The surface this nanobody covers on ribonuclease VapC, from Pseudomonadota, is a patch of helices and adjoining loops that mixes hydrophobic, polar and charged side chains. Every structure and every gain or loss in binding described here is a computed prediction, untested by experiment.

Target sequence: MYLIDTNIIIYHLANMPQAVYFLDNHRNQLAISTITVAEVLSFPMNDETLATMHRFLEDNFTWLDVSRDIVLKTAEIRRQKKTKTPDALIAATALQHGLILVSRNEKDFKHLPLKLINPMGN

Starting nanobody: QVQLQESGGGLVQAGGSLRLSCVASGRTLRYEIVVWFRQAPGKERKFVAAILGDRAYYAESVKGRFTISRDNAKNTVHLQMNSLKPEDTAVYYCHSVEPLSRVSYWGKGTQVTVSS

Modelled complex:
């Protein structure tokens, strides 16, 4: 199962081929953090688009809540290296669930013992 | 008829700055994802930056040097390009995408040339 970072969701919504191909090829194996849900659904949208976006996230991803264990792991990550809390939460979620993190942001995760795929390349 | 028009390209010395603009007519960019791509001669079109709402995303090669921003009142997206390098030389294209419907539009491009 793959944990999809917010930037990959944005690239998919922008119809970028690498993101579209990756998500299409791994259907039913996709997860997102509820932090990513909050980020995506906070964009300015009319009511119809918001409802459609909400359904898209529900239909295509397993939602992973931020548990107490994830919060504690997030704090540990931030003590080891200066990392923004949303990024550390995503990394902690991947570590806690044993997931492959899918993100373009390789730089902030290179010191962590997690598997990373960047479908966009550099 | 929907049209995207890029402007602000030109010739600039290395280390200089340019500000590109993408103006839409016939459609609001307010709820759109707007992406800047660039294409050097003989090469594939490459991602530069994207904006959705107030969230911006950058290619690693431009992070810290380029800033994408939105002016909804003018129906315009900007790309501020600082610390320009010869490798930034390309035609820059504006691309807008309606989320989820995938209806999209391309501009015709604006040339950026960075001399050493």

Numbering runs sequentially along each chain, without an antibody numbering scheme. Mutations are always in the nanobody, and the residues they contact belong to the target. Each variant is compared with the parent sequence, the best design up to that point.

## Variant 1: positions 58, 97 and 100

This variant combines p.Tyr58Gly, p.Val97Ile and p.Leu100Gly. Tyr58, in CDR2, grazes target Tyr11. In CDR3, Val97 rests on Ala14, while Leu100 lies against Leu13, Thr52, Met53 and Phe56.

The predicted effect is negative, and no reliable pose emerges. Stripping the side chain from that largely hydrophobic patch is a plausible cause, though the mutations cannot be separated.

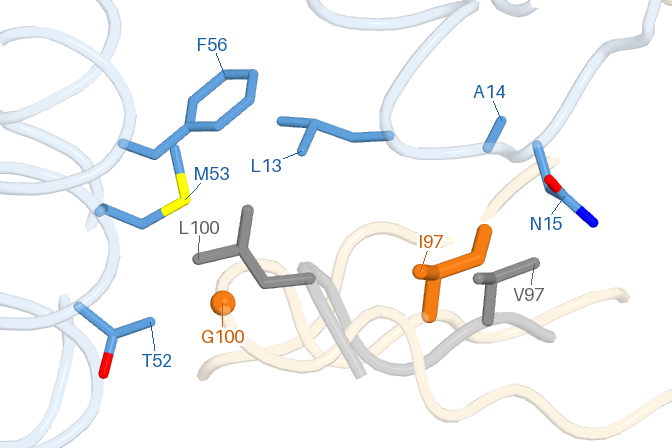
Mutations p.Leu100Gly and p.Val97Ile near target Leu13, Ala14, Met53 and Phe56, with old side chains gray, new ones orange and target residues blue. Throughout, dashed lines are the polar contacts of just the one model drawn; the description keeps to bonds found in a majority of the models.

## Variant 2: position 52

The single mutation p.Leu52Phe replaces a CDR2 leucine that touches target Phe43.

It is predicted to be very helpful and enters the parent sequence. Phe52 keeps Phe43 and also reaches Ile10. The broad, rigid ring probably fills the space between these hydrophobic residues better than leucine does.

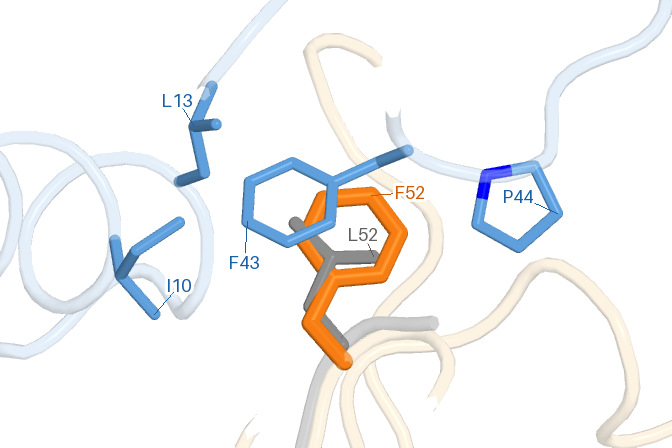
Mutation p.Leu52Phe beside target Ile10 and Phe43.

## Variant 3: positions 52, 97 and 102

Here p.Phe52Leu accompanies p.Val97Thr and p.Arg102Lys. The old residues contact target Ile10 and Phe43, Ala14, and Asn15, respectively.

The predicted effect is strongly negative. The nanobody shifts, Leu52 loses Ile10, and Lys102 only brushes Asn15, while Thr97 stays on Ala14. Undoing the previous gain could explain much of the loss.

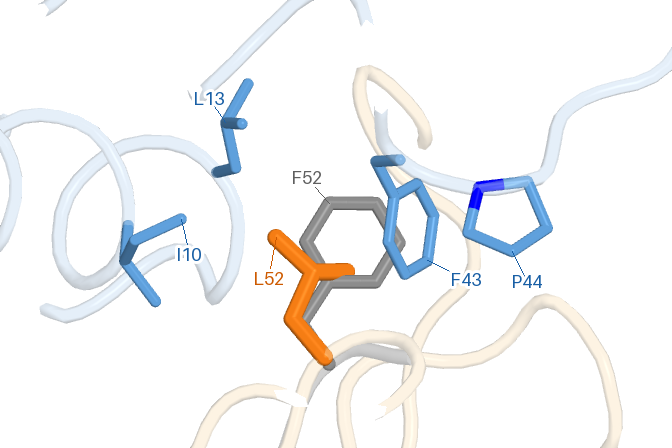
Mutation p.Phe52Leu beside target Ile10 and Phe43.

## Variant 4: positions 55, 99 and 102

The mutations are p.Arg55Thr, p.Pro99Tyr and p.Arg102Asn. Arg55, in CDR2, forms a salt bridge with target Glu39 and leans on Phe43. Pro99 skims Leu13 and Met53, and Arg102 touches Asn15.

Together they are predicted to be very harmful. With no dependable pose, the cause is uncertain, although replacing a proline may loosen CDR3.

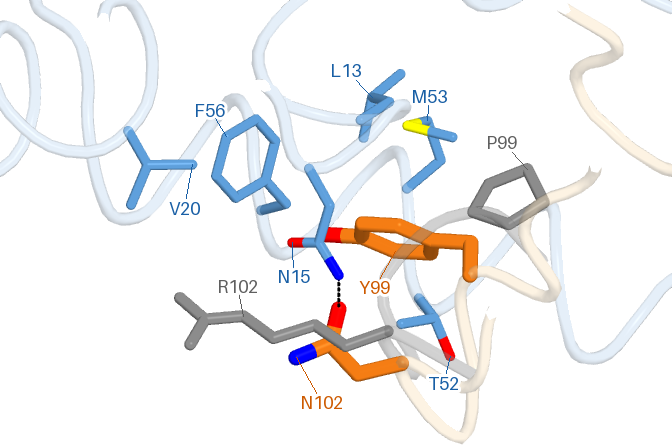
Mutations p.Pro99Tyr and p.Arg102Asn near target Leu13, Asn15 and Met53.

## Variant 5: positions 55 and 100

Now p.Arg55Thr is paired with p.Leu100Phe. Arg55 engages target Glu39 and Phe43, and Leu100 covers Leu13, Thr52, Met53 and Phe56.

The pair is predicted to be helpful, and both mutations are carried forward. Thr55 keeps Phe43 but gives up the salt bridge, while Phe100 has the same partners as leucine. Elsewhere, nanobody Ile33 gains Ile10 and Arg102 leaves Asn15. Fuller packing by the ring is a reasonable explanation, but neither mutation is tested alone.

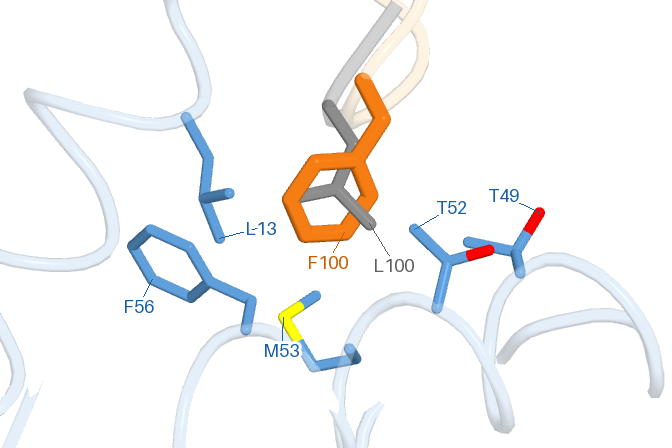
Mutation p.Leu100Phe among target Leu13, Thr52, Met53 and Phe56.

## Variant 6: position 57

In CDR2, p.Tyr57Pro replaces a tyrosine lying across target Asn7, Ile10 and Tyr11.

The change is predicted to be harmless but brings no gain, so the parent sequence stays. Proline keeps the same partners, suggesting that the aromatic ring is dispensable here. Nanobody Phe52 gains Leu13, Thr55 reaches Ile10 and hydrogen-bonds to Glu39, and Ile33 loses Ile10.

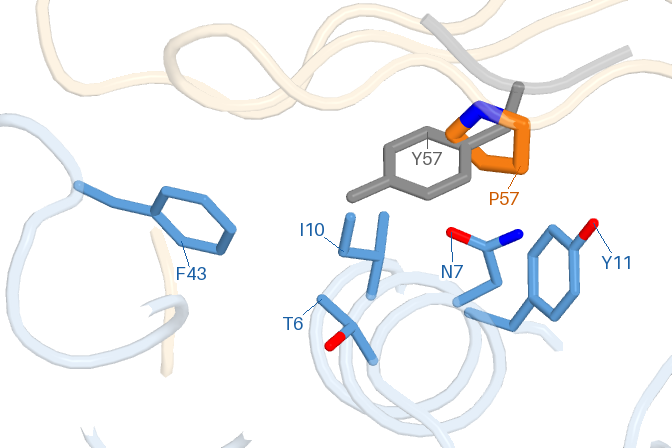
Mutation p.Tyr57Pro against target Asn7, Ile10 and Tyr11.

## Variant 7: positions 52, 53 and 57

CDR2 receives p.Phe52Asp, p.Gly53Phe and p.Tyr57Gly. Phe52 sits against target Ile10 and Phe43, Gly53 grazes Pro44, and Tyr57 covers Asn7, Ile10 and Tyr11.

A strongly negative effect is predicted, with no trustworthy pose. Placing a charge among hydrophobic residues is probably costly, and glycine at 57 leaves no side chain to pack.

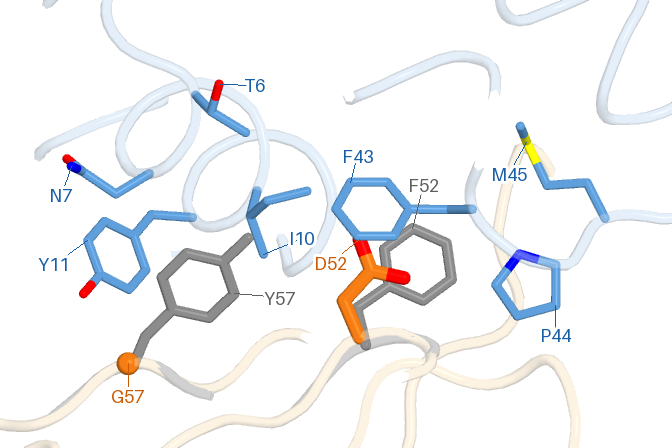
Mutations p.Phe52Asp and p.Tyr57Gly, laid onto the parent's pose, near target Asn7, Ile10, Tyr11 and Phe43.

## Variant 8: positions 30, 52 and 100

This variant carries p.Arg30Glu, p.Phe52Val and p.Phe100Leu. Arg30, in CDR1, hardly meets target Pro44. Phe52 contacts Ile10 and Phe43, and Phe100 contacts Leu13, Thr52, Met53 and Phe56.

The set is predicted to be harmful. Each new residue keeps its predecessor's partners, although nanobody Ile33 loses Ile10 and Thr55 loses Phe43. Smaller side chains may touch the same residues while filling the space less well.

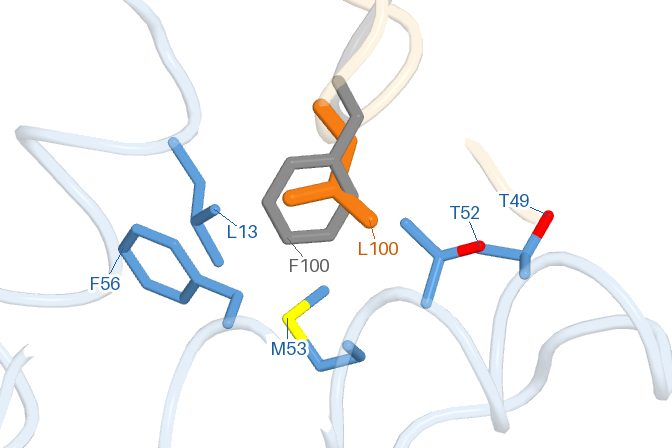
Mutation p.Phe100Leu among target Leu13, Thr52, Met53 and Phe56.

## Variant 9: positions 32 and 55

Mutation p.Glu32Ser alters a CDR1 residue with no lasting target contact, and p.Thr55Arg replaces the threonine on target Phe43.

The predicted effect is neutral, and neither is kept. Arg55 retains Phe43, restores the Glu39 salt bridge and hydrogen-bonds to Ser42. Nanobody Phe52 gains Pro44, and Ser32 stays clear of the target. The new polar contacts may only repay the cost of shedding water.

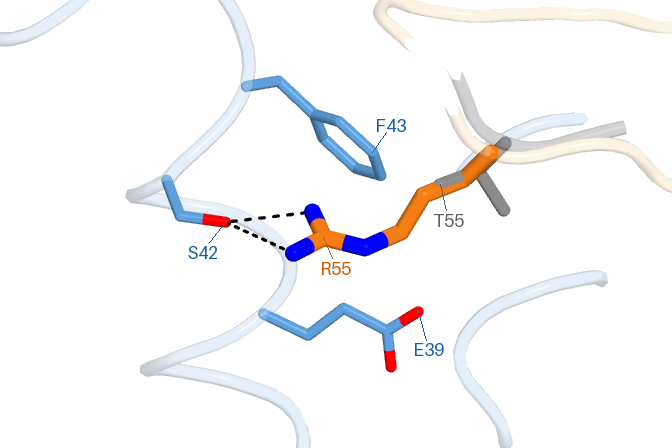
Mutation p.Thr55Arg near target Glu39, Ser42 and Phe43.

## Variant 10: position 100

With p.Phe100Tyr, a hydroxyl is added to the ring that contacts target Leu13, Thr52, Met53 and Phe56.

This small addition is predicted to be very harmful. Of those partners, Tyr100 keeps only Thr52. Nanobody Arg102 regains Asn15, and Ile33 loses Ile10. The patch apparently lacks room or a hydrogen-bonding partner for the hydroxyl, which would displace the ring.

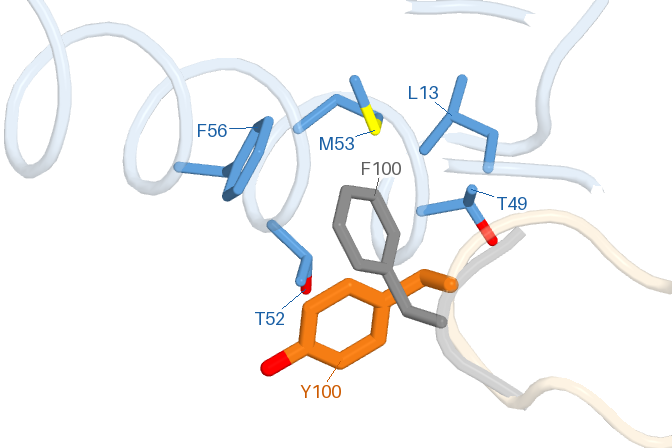
Mutation p.Phe100Tyr near target Leu13, Thr52, Met53 and Phe56.

## Variant 11: positions 31 and 52

Here p.Tyr31His joins p.Phe52Leu. Tyr31, in CDR1, rests on target Pro44 and Met45, and Phe52 on Ile10 and Phe43.

The predicted effect is strongly negative. His31 keeps Met45 and hydrogen-bonds to the Pro44 backbone. The backbone of nanobody Ser101 bonds to Asn15, while Ile33 loses Ile10. Leu52 touches both Ile10 and Phe43 this time, so the advantage of phenylalanine probably lies in how well it fits. Histidine's share of the loss is unknown.

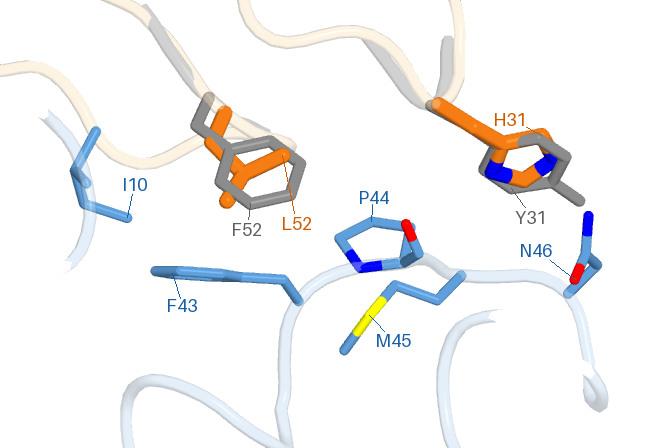
Mutations p.Tyr31His and p.Phe52Leu near target Ile10, Phe43, Pro44 and Met45.

## Variant 12: positions 32, 55 and 57

The mutations p.Glu32Ser, p.Thr55Arg and p.Tyr57Pro now appear together. Glu32 has no stable partner, Thr55 touches target Phe43, and Tyr57 spans Asn7, Ile10 and Tyr11.

The combination is predicted to be helpful and becomes the parent sequence. Arg55 now lies along Thr6, Ile10 and Phe43, hydrogen-bonds to Asn7, and forms salt bridges with Glu39 and Asp87. Pro57 keeps Asn7 and Tyr11 but, like nanobody Ile33, loses Ile10. Ser32 still has no partner.

Variants 6 and 9 show no gain from these changes in separate groups, so they seem to cooperate. The compact proline may clear a path for arginine toward the acidic residues.

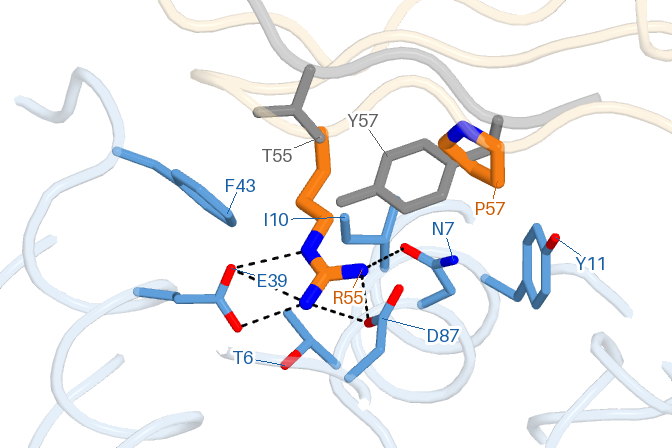
Mutations p.Thr55Arg and p.Tyr57Pro near target Asn7, Tyr11, Glu39 and Asp87.

## Variant 13: positions 52, 57 and 97

This variant makes p.Phe52Leu, p.Pro57Tyr and p.Val97Thr. The old residues touch target Ile10 and Phe43, Asn7 and Tyr11, and Ala14, respectively.

The changes are predicted to be very harmful. Leu52 loses Ile10, Tyr57 takes it up, and Thr97 remains on Ala14. Nanobody Arg55 loses Thr6, Asn7 and Ile10, consistent with tyrosine crowding it. Losing the ring at 52 probably contributes too.

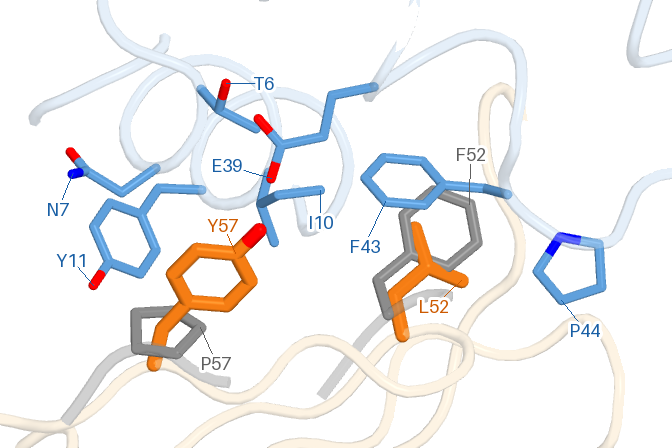
Mutations p.Pro57Tyr and p.Phe52Leu near target Asn7, Ile10, Tyr11 and Phe43.

## Variant 14: positions 52, 97 and 99

The mutations are p.Phe52Val, p.Val97Phe and p.Pro99His. Phe52 contacts target Ile10 and Phe43, Val97 contacts Ala14, and Pro99 contacts Met53.

The prediction is strongly negative. Val52 keeps its partners, Phe97 adds Asn15, and His99 moves to His12 and Leu13. Nanobody Arg102 hydrogen-bonds to Asn15, but Phe100 trades Leu13 for Thr49 and Ile33 loses Ala14. Extra bulk may unseat CDR3 while valine underfills position 52.

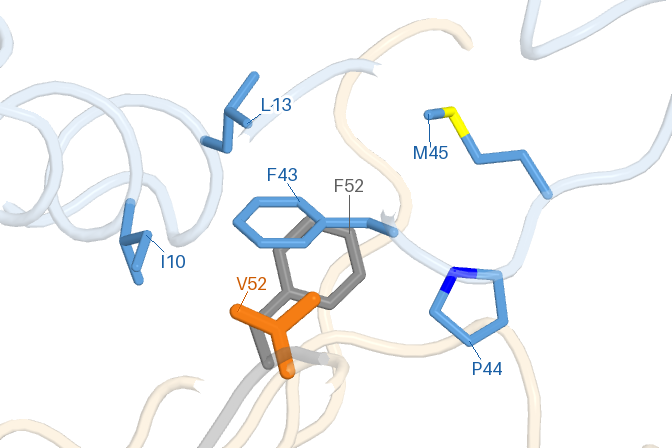
Mutation p.Phe52Val beside target Ile10 and Phe43.

## Variant 15: positions 53 and 55

Here p.Gly53Leu comes with p.Arg55Ser. Gly53 skims target Phe43 and Pro44, while Arg55 holds its network around Asn7, Glu39 and Asp87.

The pair is predicted to be very harmful. Leu53 settles on Phe43 and Pro44, but Ser55 only brushes Thr6, Ile10 and Phe43, and nanobody Pro99 loses Met53. Serine is too short and uncharged to replace that network, and losing glycine may also strain the loop.

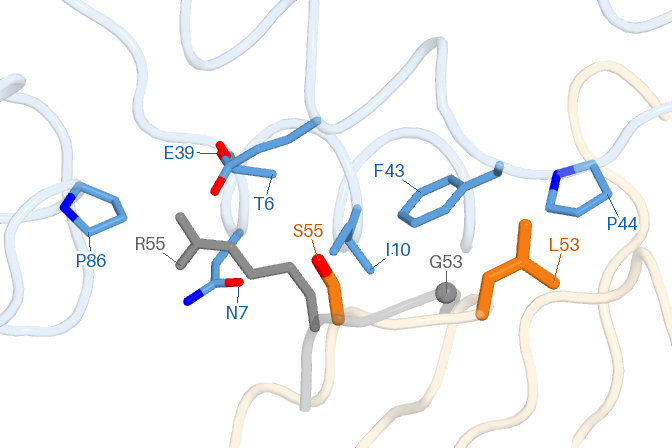
Mutations p.Arg55Ser and p.Gly53Leu near target Asn7, Glu39, Phe43 and Pro44.

## Variant 16: position 31

Mutation p.Tyr31Phe removes the hydroxyl from the ring resting on target Pro44 and Met45.

It is predicted to be harmless, with no gain, and is not kept. Phe31 holds both contacts, so the ring appears to do the work.

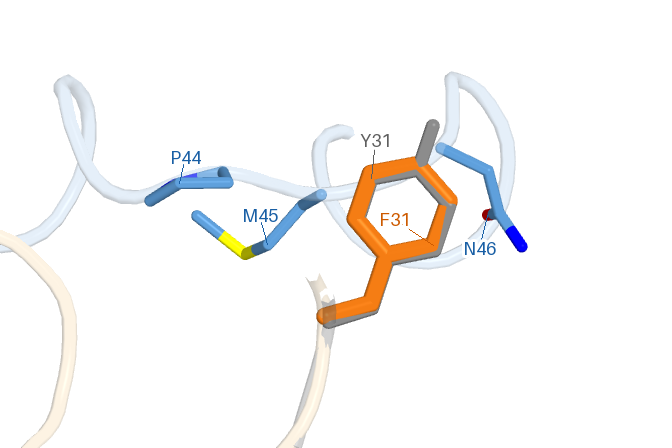
Mutation p.Tyr31Phe beside target Pro44 and Met45.

## Variant 17: positions 52, 53 and 55

CDR2 takes p.Phe52Trp, p.Gly53Phe and p.Arg55Asn. Phe52 touches target Ile10 and Phe43, Gly53 grazes Phe43 and Pro44, and Arg55 bridges Glu39 and Asp87.

The predicted effect is strongly negative. Trp52 adds Leu13, Val40, Met45 and Met53, and Phe53 covers Phe43, Pro44 and Met45. Asn55 keeps only Ile10 and a hydrogen bond to Glu39. Nanobody Tyr31 loses Pro44 and Met45, and Pro99 loses Met53. The bulky rings seem to displace existing contacts without making up for the lost salt bridges.

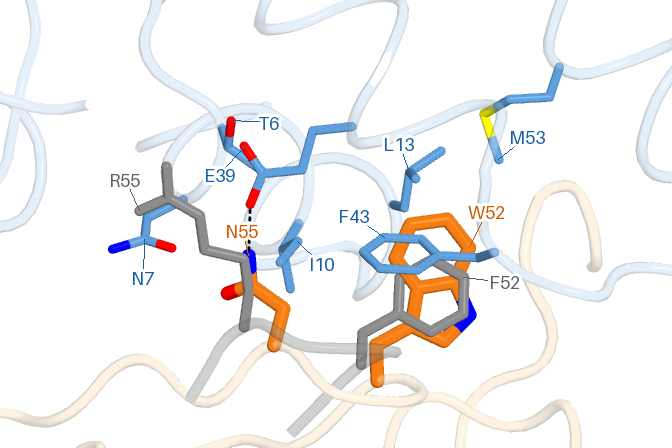
Mutations p.Arg55Asn and p.Phe52Trp near target Ile10, Leu13, Glu39, Phe43 and Met53.

## What the target wants

The best design is variant 12, which differs from the start by p.Glu32Ser, p.Leu52Phe, p.Tyr57Pro and p.Leu100Phe. It is predicted to bind far better than the start, with a confidently modelled interface.

Final nanobody: QVQLQESGGGLVQAGGSLRLSCVASGRTLRYSIVVWFRQAPGKERKFVAAIFGDRAPYAESVKGRFTISRDNAKNTVHLQMNSLKPEDTAVYYCHSVEPFSRVSYWGKGTQVTVSS

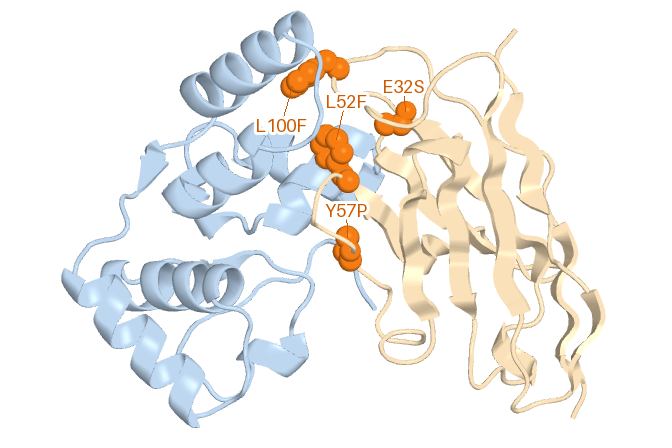
The final complex, with the target pale blue, the nanobody pale orange and side chains that differ from the start as orange spheres.

The predictions favor two phenylalanines on the nanobody: Phe52 against target Ile10 and Phe43, and Phe100 against target Leu13, Thr52, Met53 and Phe56. They also favor Arg55 together with the compact Pro57, an arrangement in which arginine reaches both Glu39 and Asp87. At position 31, either tyrosine or phenylalanine suits target Pro44 and Met45.

Nanobody Ile33, Val97 and Pro99 add hydrophobic contacts around target Leu13, Ala14 and Met53. In the framework, Phe47 meets target Tyr11, Met16 and Arg104, while Glu60 and Lys63 pair with target Lys107 and Asp108, although no variant tests these framework positions.

The predictions argue most directly against leucine at 52 and tyrosine at 100. On the weaker evidence of combined mutations, they also disfavor other replacements at 52, smaller residues at 100, short side chains at 55 once Pro57 is present, and added bulk at 53, 97 or 99.